The target is Thf1, a protein from an unclassified Synechococcus, and the sequence used here may represent just one domain of it. The site is a mostly helical surface where hydrophobic side chains lie among charged ones.

Target sequence: MAASQTIADSKRAFHQAFPHVIAPLYRRLADELLVELHLLSHQSRFEANELFSVGLCTVFDTFIKGYRPEAQTDALFRALCSSNGFDAAKLRKTYASLVEQAKGKDPESLKDWLSSHALKEGSHYSRLMAVGLMSLLKAAAADATDSDTEAIVKQSKELAEGLGLPTDRVEKDLTLFGSNSERMDQAVELVEETIAAEKRKKERRLEEQAQRTSS

The starting design is a minibinder of 73 residues: MTREELKKFFDGYYEIYEPIRNFFGGGGDDSDPDVLEEVFEALKDILEELTDDDDDSDEVDEVFEELMKAYEE

All structures and binding outcomes here come from computation, not measurement. Each step mutates the best design so far and is compared with it.

At the outset, the binder's first helix runs along the target from Glu198, past Val191 and Met184, to Phe63. Its second helix meets the target around Leu25, Arg27 and Lys199.

## Step 1: F23W/E48D

F23W/E48D ranks about the same as the starting design. The binder's Phe23 lies against the target's Val59, Phe63, Arg127, Leu176 and Phe177, with a backbone hydrogen bond to Arg127. Tryptophan keeps all this and reaches the target's Val131, so the pocket seems to accept a larger ring. Binder position 48 makes no lasting contact with either side chain.

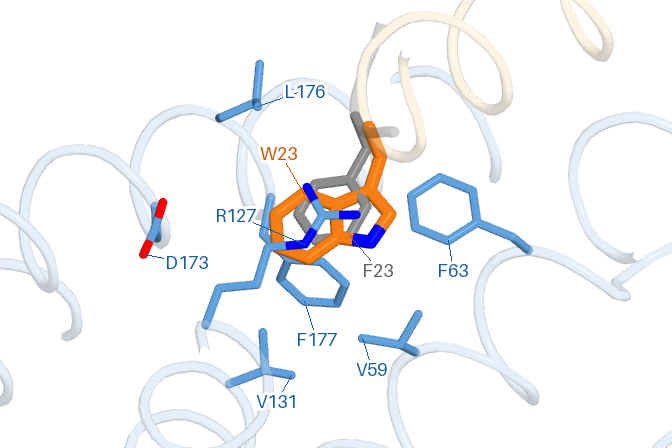
F23W near the target's Val59, Phe63, Val131 and Phe177, with the old side chain gray, the new one orange and target residues blue. Each close-up shows one of several predicted models, with close polar atoms joined by dashes; the discussion ignores those that don't recur across predictions.

## Step 2: I16L/F24L

The predicted effect of I16L/F24L is negative. In the first helix, Leu16 keeps most of isoleucine's hydrophobic partners but loses the target's Val191. The binder's Leu24 still touches the target's Leu29 and Glu32 and gains a backbone hydrogen bond to Arg127, but no longer reaches Leu33 or Val59. Poorer packing at either position could be responsible.

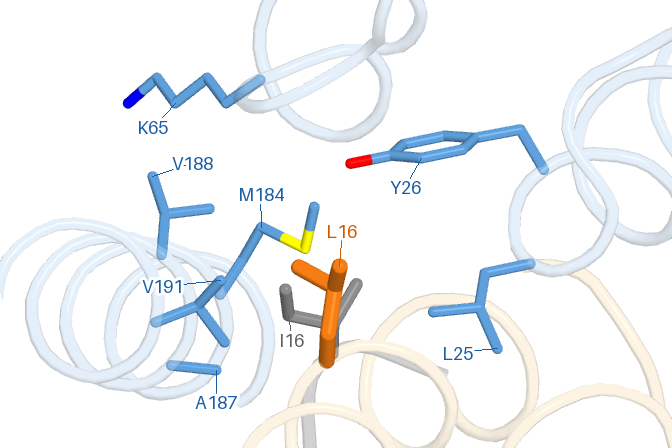
I16L among the target's Leu25, Tyr26, Met184, Val188 and Val191.

## Step 3: R21T/F23Y

With R21T/F23Y, the ranking hardly moves. Binder residue 21 only grazes the target's Arg28, before and after. The binder's Tyr23 preserves phenylalanine's contacts and adds the target's Asn180, suggesting that the pocket can accommodate a hydroxyl on the ring.

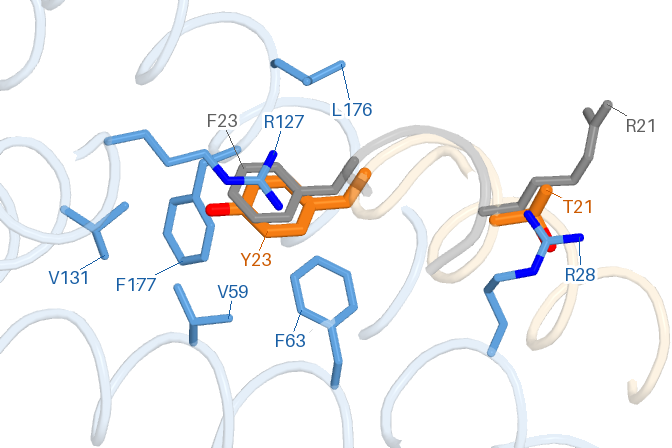
F23Y and R21T with the target's Arg28, Val59, Phe63 and Phe177.

## Step 4: G12V/E49Q

G12V/E49Q has a neutral predicted effect. Valine gives first-helix position 12 a side chain that rests on the target's Leu190 and Val191. On the second helix, Gln49 gives up glutamate's salt bridge to the target's Lys199 and backbone hydrogen bond to Lys202. The gain and loss may cancel, or both may be minor.

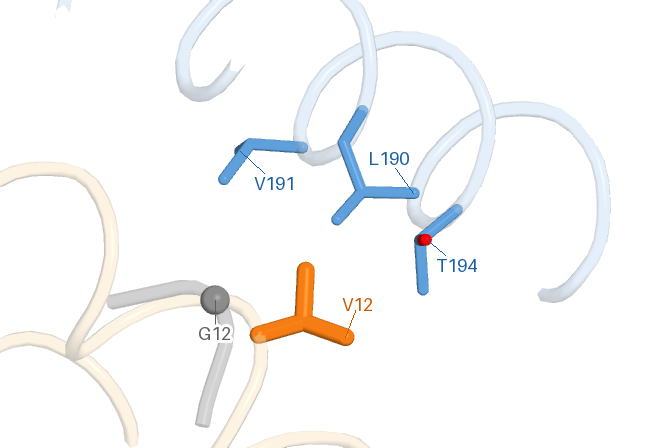
G12V beside the target's Leu190, Val191 and Thr194.

## Step 5: F9N/F24L

The F9N/F24L variant ranks lower. The binder's Phe9 covers the target's Thr194, Ile195 and Glu198, whereas the small, polar asparagine makes only glancing contact. The binder's Leu24 again falls short of the target's Leu33 and Val59. Both pairs containing F24L have now dropped, which points to a preference for the ring there, though F9N may contribute.

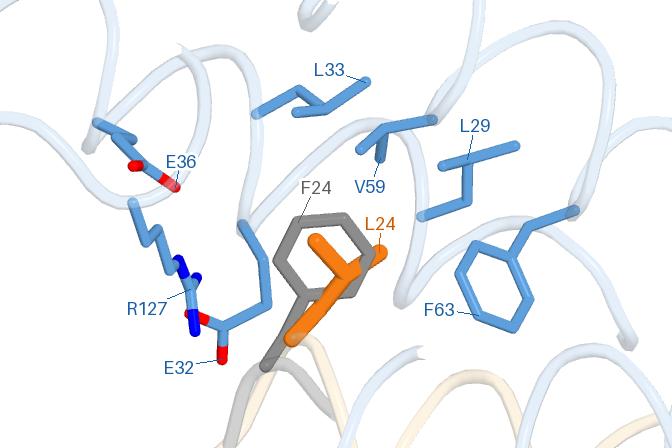
F24L near the target's Leu29, Glu32, Leu33 and Val59.

## Step 6: Y13E/E49R

For Y13E/E49R, the predicted effect is strongly negative. No reliable bound arrangement emerges, so only the old contacts can guide us. The binder's Tyr13 sits on the target's Leu25 and Val191, an unfavorable setting for a carboxylate. The binder's Arg49 would put a positive charge where glutamate pairs with the target's Lys199. Either mismatch could explain the result.

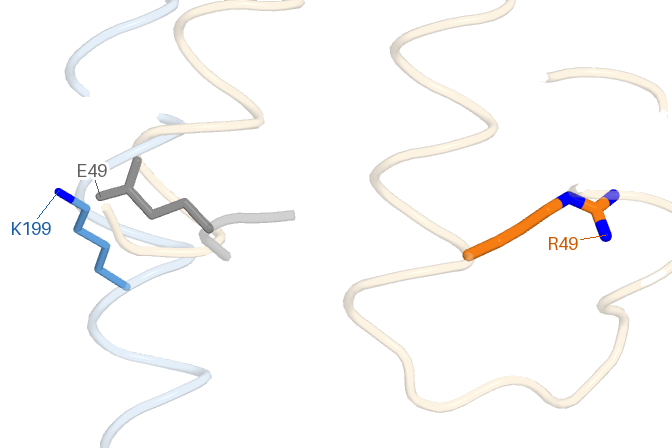
E49R near the target's Lys199, with the variant laid onto the earlier design's pose.

## Step 7: G12A/F23Y

G12A/F23Y ranks level with the best design so far. The binder's Ala12 touches the target's Leu190 and Val191, as valine did, and its Tyr23 again adds the target's Asn180. Both positions appear to have spare room, but filling it brings no evident benefit.

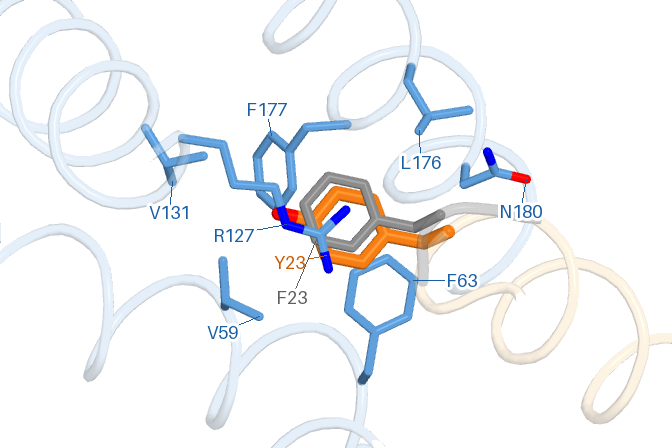
F23Y among the target's Val59, Phe63, Leu176, Phe177 and Asn180.

## Step 8: I16L/L50Q

Combining I16L/L50Q leaves the ranking essentially unchanged. The binder's Leu16 holds the target's Met184, Ala187 and Val188 while losing Leu25, Tyr26 and Val191. On the second helix, Gln50 trades packing against the target's Glu198 and Lys199 for a backbone hydrogen bond to Lys202. Since I16L is tolerated here, F24L becomes the likelier cause of the drop in step 2.

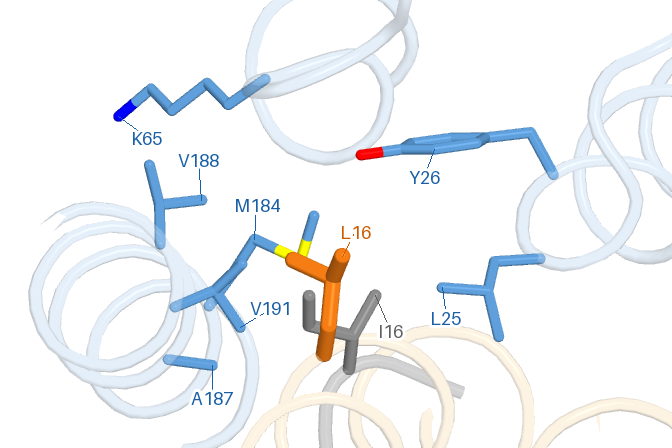
I16L with the target's Leu25, Met184, Ala187 and Val188.

## Step 9: M1N/Y13V

No clear predicted effect follows from M1N/Y13V. Asparagine at the binder's N-terminus loses methionine's contact with the target's Glu198. The binder's Val13 keeps the target's Leu25 but not Val191. A small hydrophobic residue seems sufficient at position 13, so any harm from Y13E more likely reflects its charge than the missing ring.

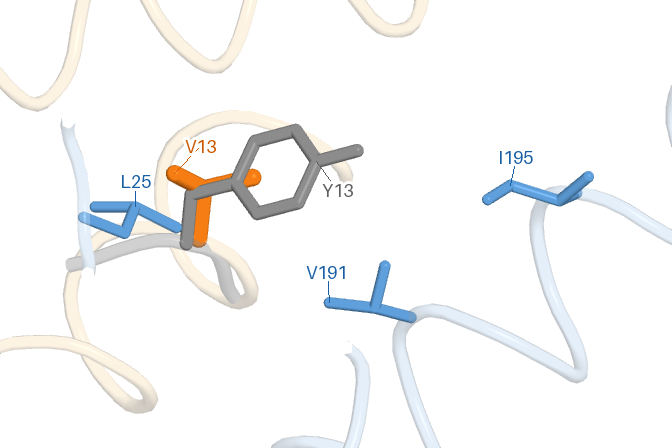
Y13V near the target's Leu25, Val191 and Ile195.

## Step 10: F23Y/E38S

F23Y/E38S ranks neither higher nor lower. The binder's Tyr23 reproduces phenylalanine's contacts. On the second helix, Ser38 gives up the salt bridge to the target's Arg27 and touches Pro24 instead. That bridge looks dispensable, perhaps because the binder's Glu41 also pairs with the same arginine.

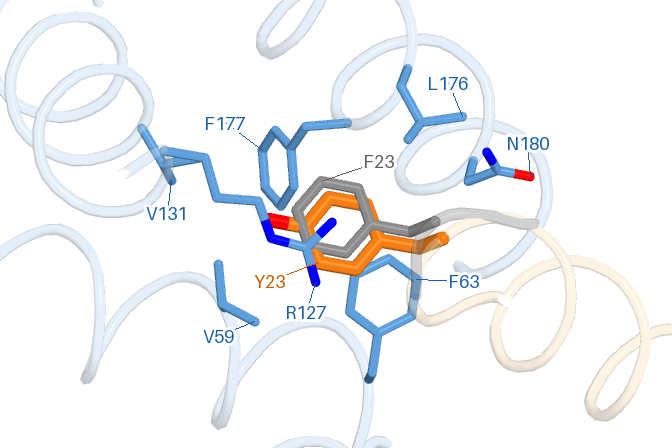
F23Y beside the target's Val59, Phe63, Arg127 and Phe177.

## Step 11: E18D/F23Q

E18D/F23Q ranks far lower, and its placement on the target is uncertain. The binder's Glu18 only brushes the target's Arg183, and aspartate keeps its charge. F23Q, however, replaces a ring surrounded by the target's Val59, Phe63, Leu176 and Phe177 with a polar amide. With tryptophan and tyrosine both tolerated, losing the ring is the more plausible cause.

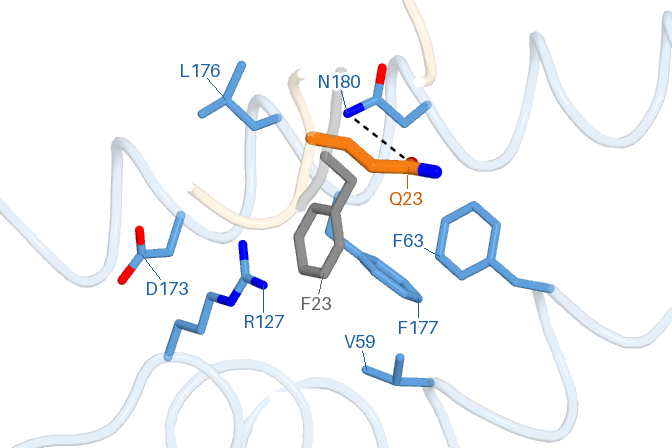
F23Q among the target's Val59, Phe63, Leu176 and Phe177.

## Step 12: I20W/E49Y

The predicted effect of I20W/E49Y is strongly negative, with no dependable model of the complex. The binder's Ile20 nestles among the target's Tyr26, Arg28, Leu29, Phe63 and Met184, where tryptophan may be too large. E49Y removes the salt bridge to the target's Lys199, but so did E49Q without apparent cost. Crowding at position 20 is a reasonable guess, though tyrosine's bulk could also matter.

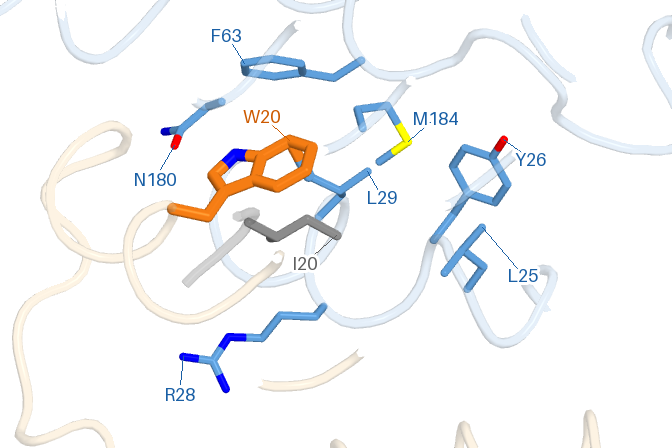
I20W among the target's Tyr26, Arg28, Leu29, Phe63 and Met184.

## Step 13: K8S/E18R

After K8S/E18R, the design ranks much as before. In the first helix, Ser8 loses lysine's faint contact with the target's Thr194, and Arg18 brings a like charge close to the target's Arg183. Flexible side chains at the rim can probably avoid such repulsion. This tolerance at position 18 further implicates F23Q in step 11.

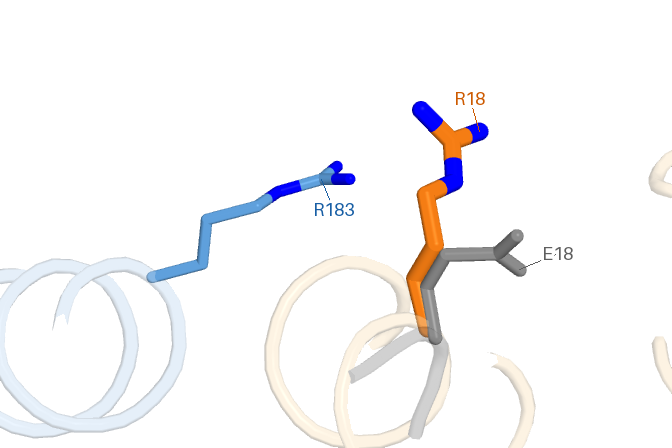
E18R next to the target's Arg183.

## Step 14: Y13R/P19M

Y13R/P19M ranks lower. The binder's Arg13 still touches the target's Leu25 and Val191, and its Met19 retains proline's partners, the target's Asn180, Arg183 and Met184. Nearby, though, the binder's Ile16 loses the target's Val191, and its Ile20 loses Met184. A charge on the hydrophobic patch or extra bulk at position 19 may unsettle the helix.

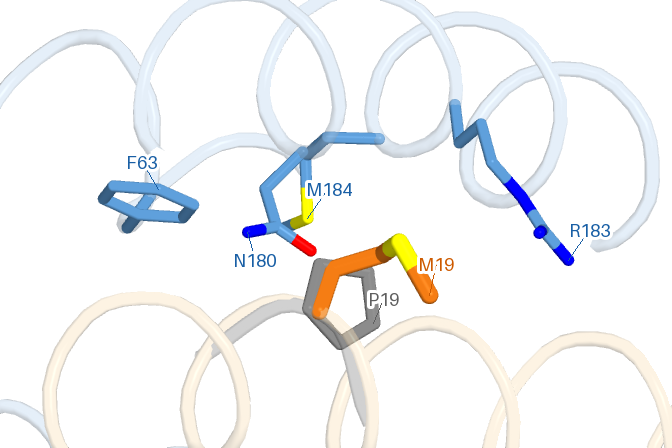
P19M near the target's Phe63, Asn180, Arg183 and Met184.

## Step 15: P19M/I20W

Together, P19M/I20W have a negative predicted effect, and the binder cannot be placed with confidence. These neighbors both face the target's Met184 in the starting design, and both grow larger. Each has now appeared in another lower-ranking pair, consistent with limited space here, although neither is tested alone.

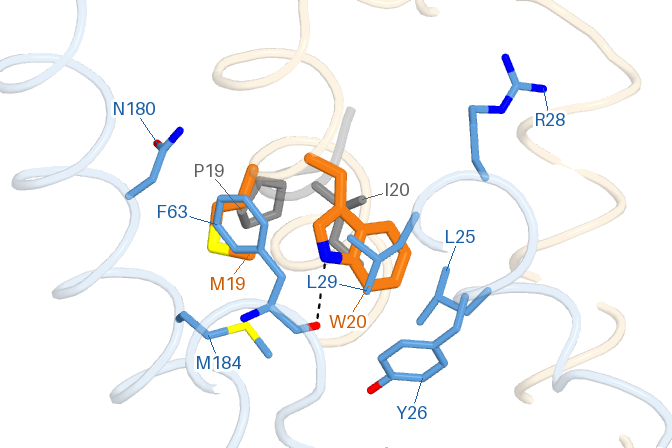
I20W and P19M with the target's Leu29, Phe63, Asn180 and Met184.

## Step 16: G28K/D55E

G28K/D55E ranks far higher and becomes the best design so far. Both positions lie in binder loops, and neither makes lasting contact with the target before or after. Elsewhere, the binder's Asp32 gains a salt bridge to the target's Arg28, and its Asn22 and Phe23 pack against Asn180, while its Ile20 loses Tyr26.

Similar shifts occur in neutral steps, so the contacts do not explain the size of the gain. Replacing glycine might stiffen the loop after the first helix, but that is conjecture, and D55E could be responsible. Both mutations are carried forward.

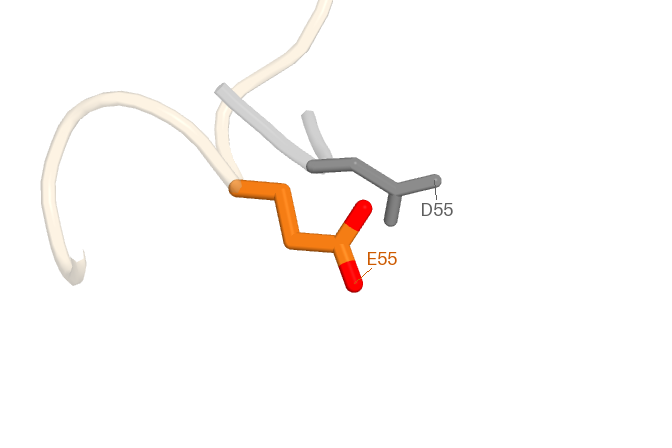
D55E, with no target residue close enough to be drawn.

## Step 17: E5S/P19A

Added to the G28K/D55E design, E5S/P19A has a positive predicted effect and is kept. The binder's Glu5 forms a salt bridge with the target's Lys201 but sits close to the like-charged Glu198. Serine gives up the bridge and hydrogen-bonds to Glu198, probably relieving repulsion.

The binder's Ala19 keeps proline's contacts with the target's Asn180, Arg183 and Met184. It stays small and restores the backbone NH that proline lacks, which may regularize the helix. The binder's Phe24 also gains a backbone hydrogen bond to the target's Arg127. Either mutation, or both, could account for the improvement.

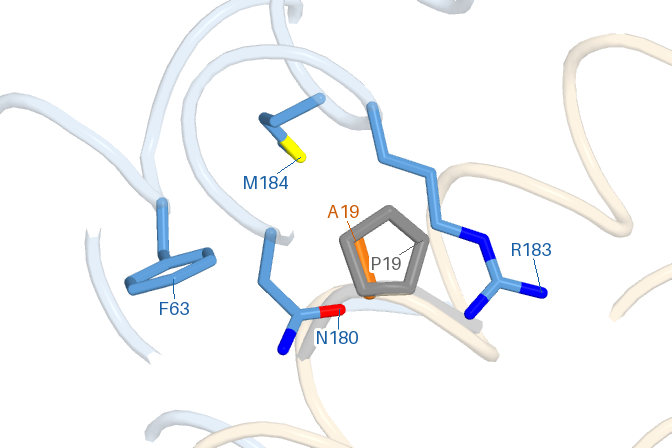
P19A near the target's Phe63, Asn180, Arg183 and Met184.

## What the target wants

The best design overall carries E5S/P19A/G28K/D55E. It ranks far higher than the start, and its interface is predicted with confidence.

Final sequence: MTRESLKKFFDGYYEIYEAIRNFFGGGKDDSDPDVLEEVFEALKDILEELTDDDEDSDEVDEVFEELMKAYEE

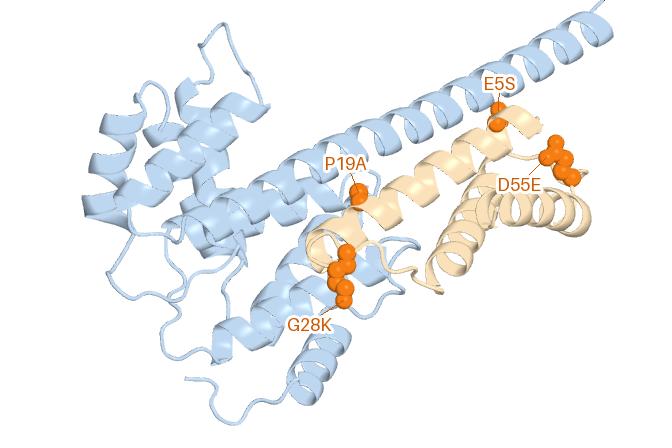
The whole final complex, with the target pale blue, the binder pale orange and side chains that differ from the start as orange spheres.

The predictions favor a hydrophobic face on the binder's first helix. Position 23 prefers an aromatic ring against the target's Val59, Phe63 and Phe177, and position 24 favors phenylalanine reaching Leu33. Binder positions 9, 13 and 16 suit hydrophobic residues along the target's Leu25, Met184, Val191 and Ile195, with some freedom in shape at 13 and 16. The best design pairs a small Ala19 with Ile20, puts neutral Ser5 beside the target's Glu198, and has Lys28 and Glu55 in its loops. The salt bridges from binder positions 38 and 49 appear replaceable.

Since every mutation comes paired, the cautions are inferences. On the binder, the predictions argue against glutamine at 23, leucine at 24, charge at 13 and added bulk at 19 or 20, and more tentatively against asparagine at 9 and arginine or tyrosine at 49.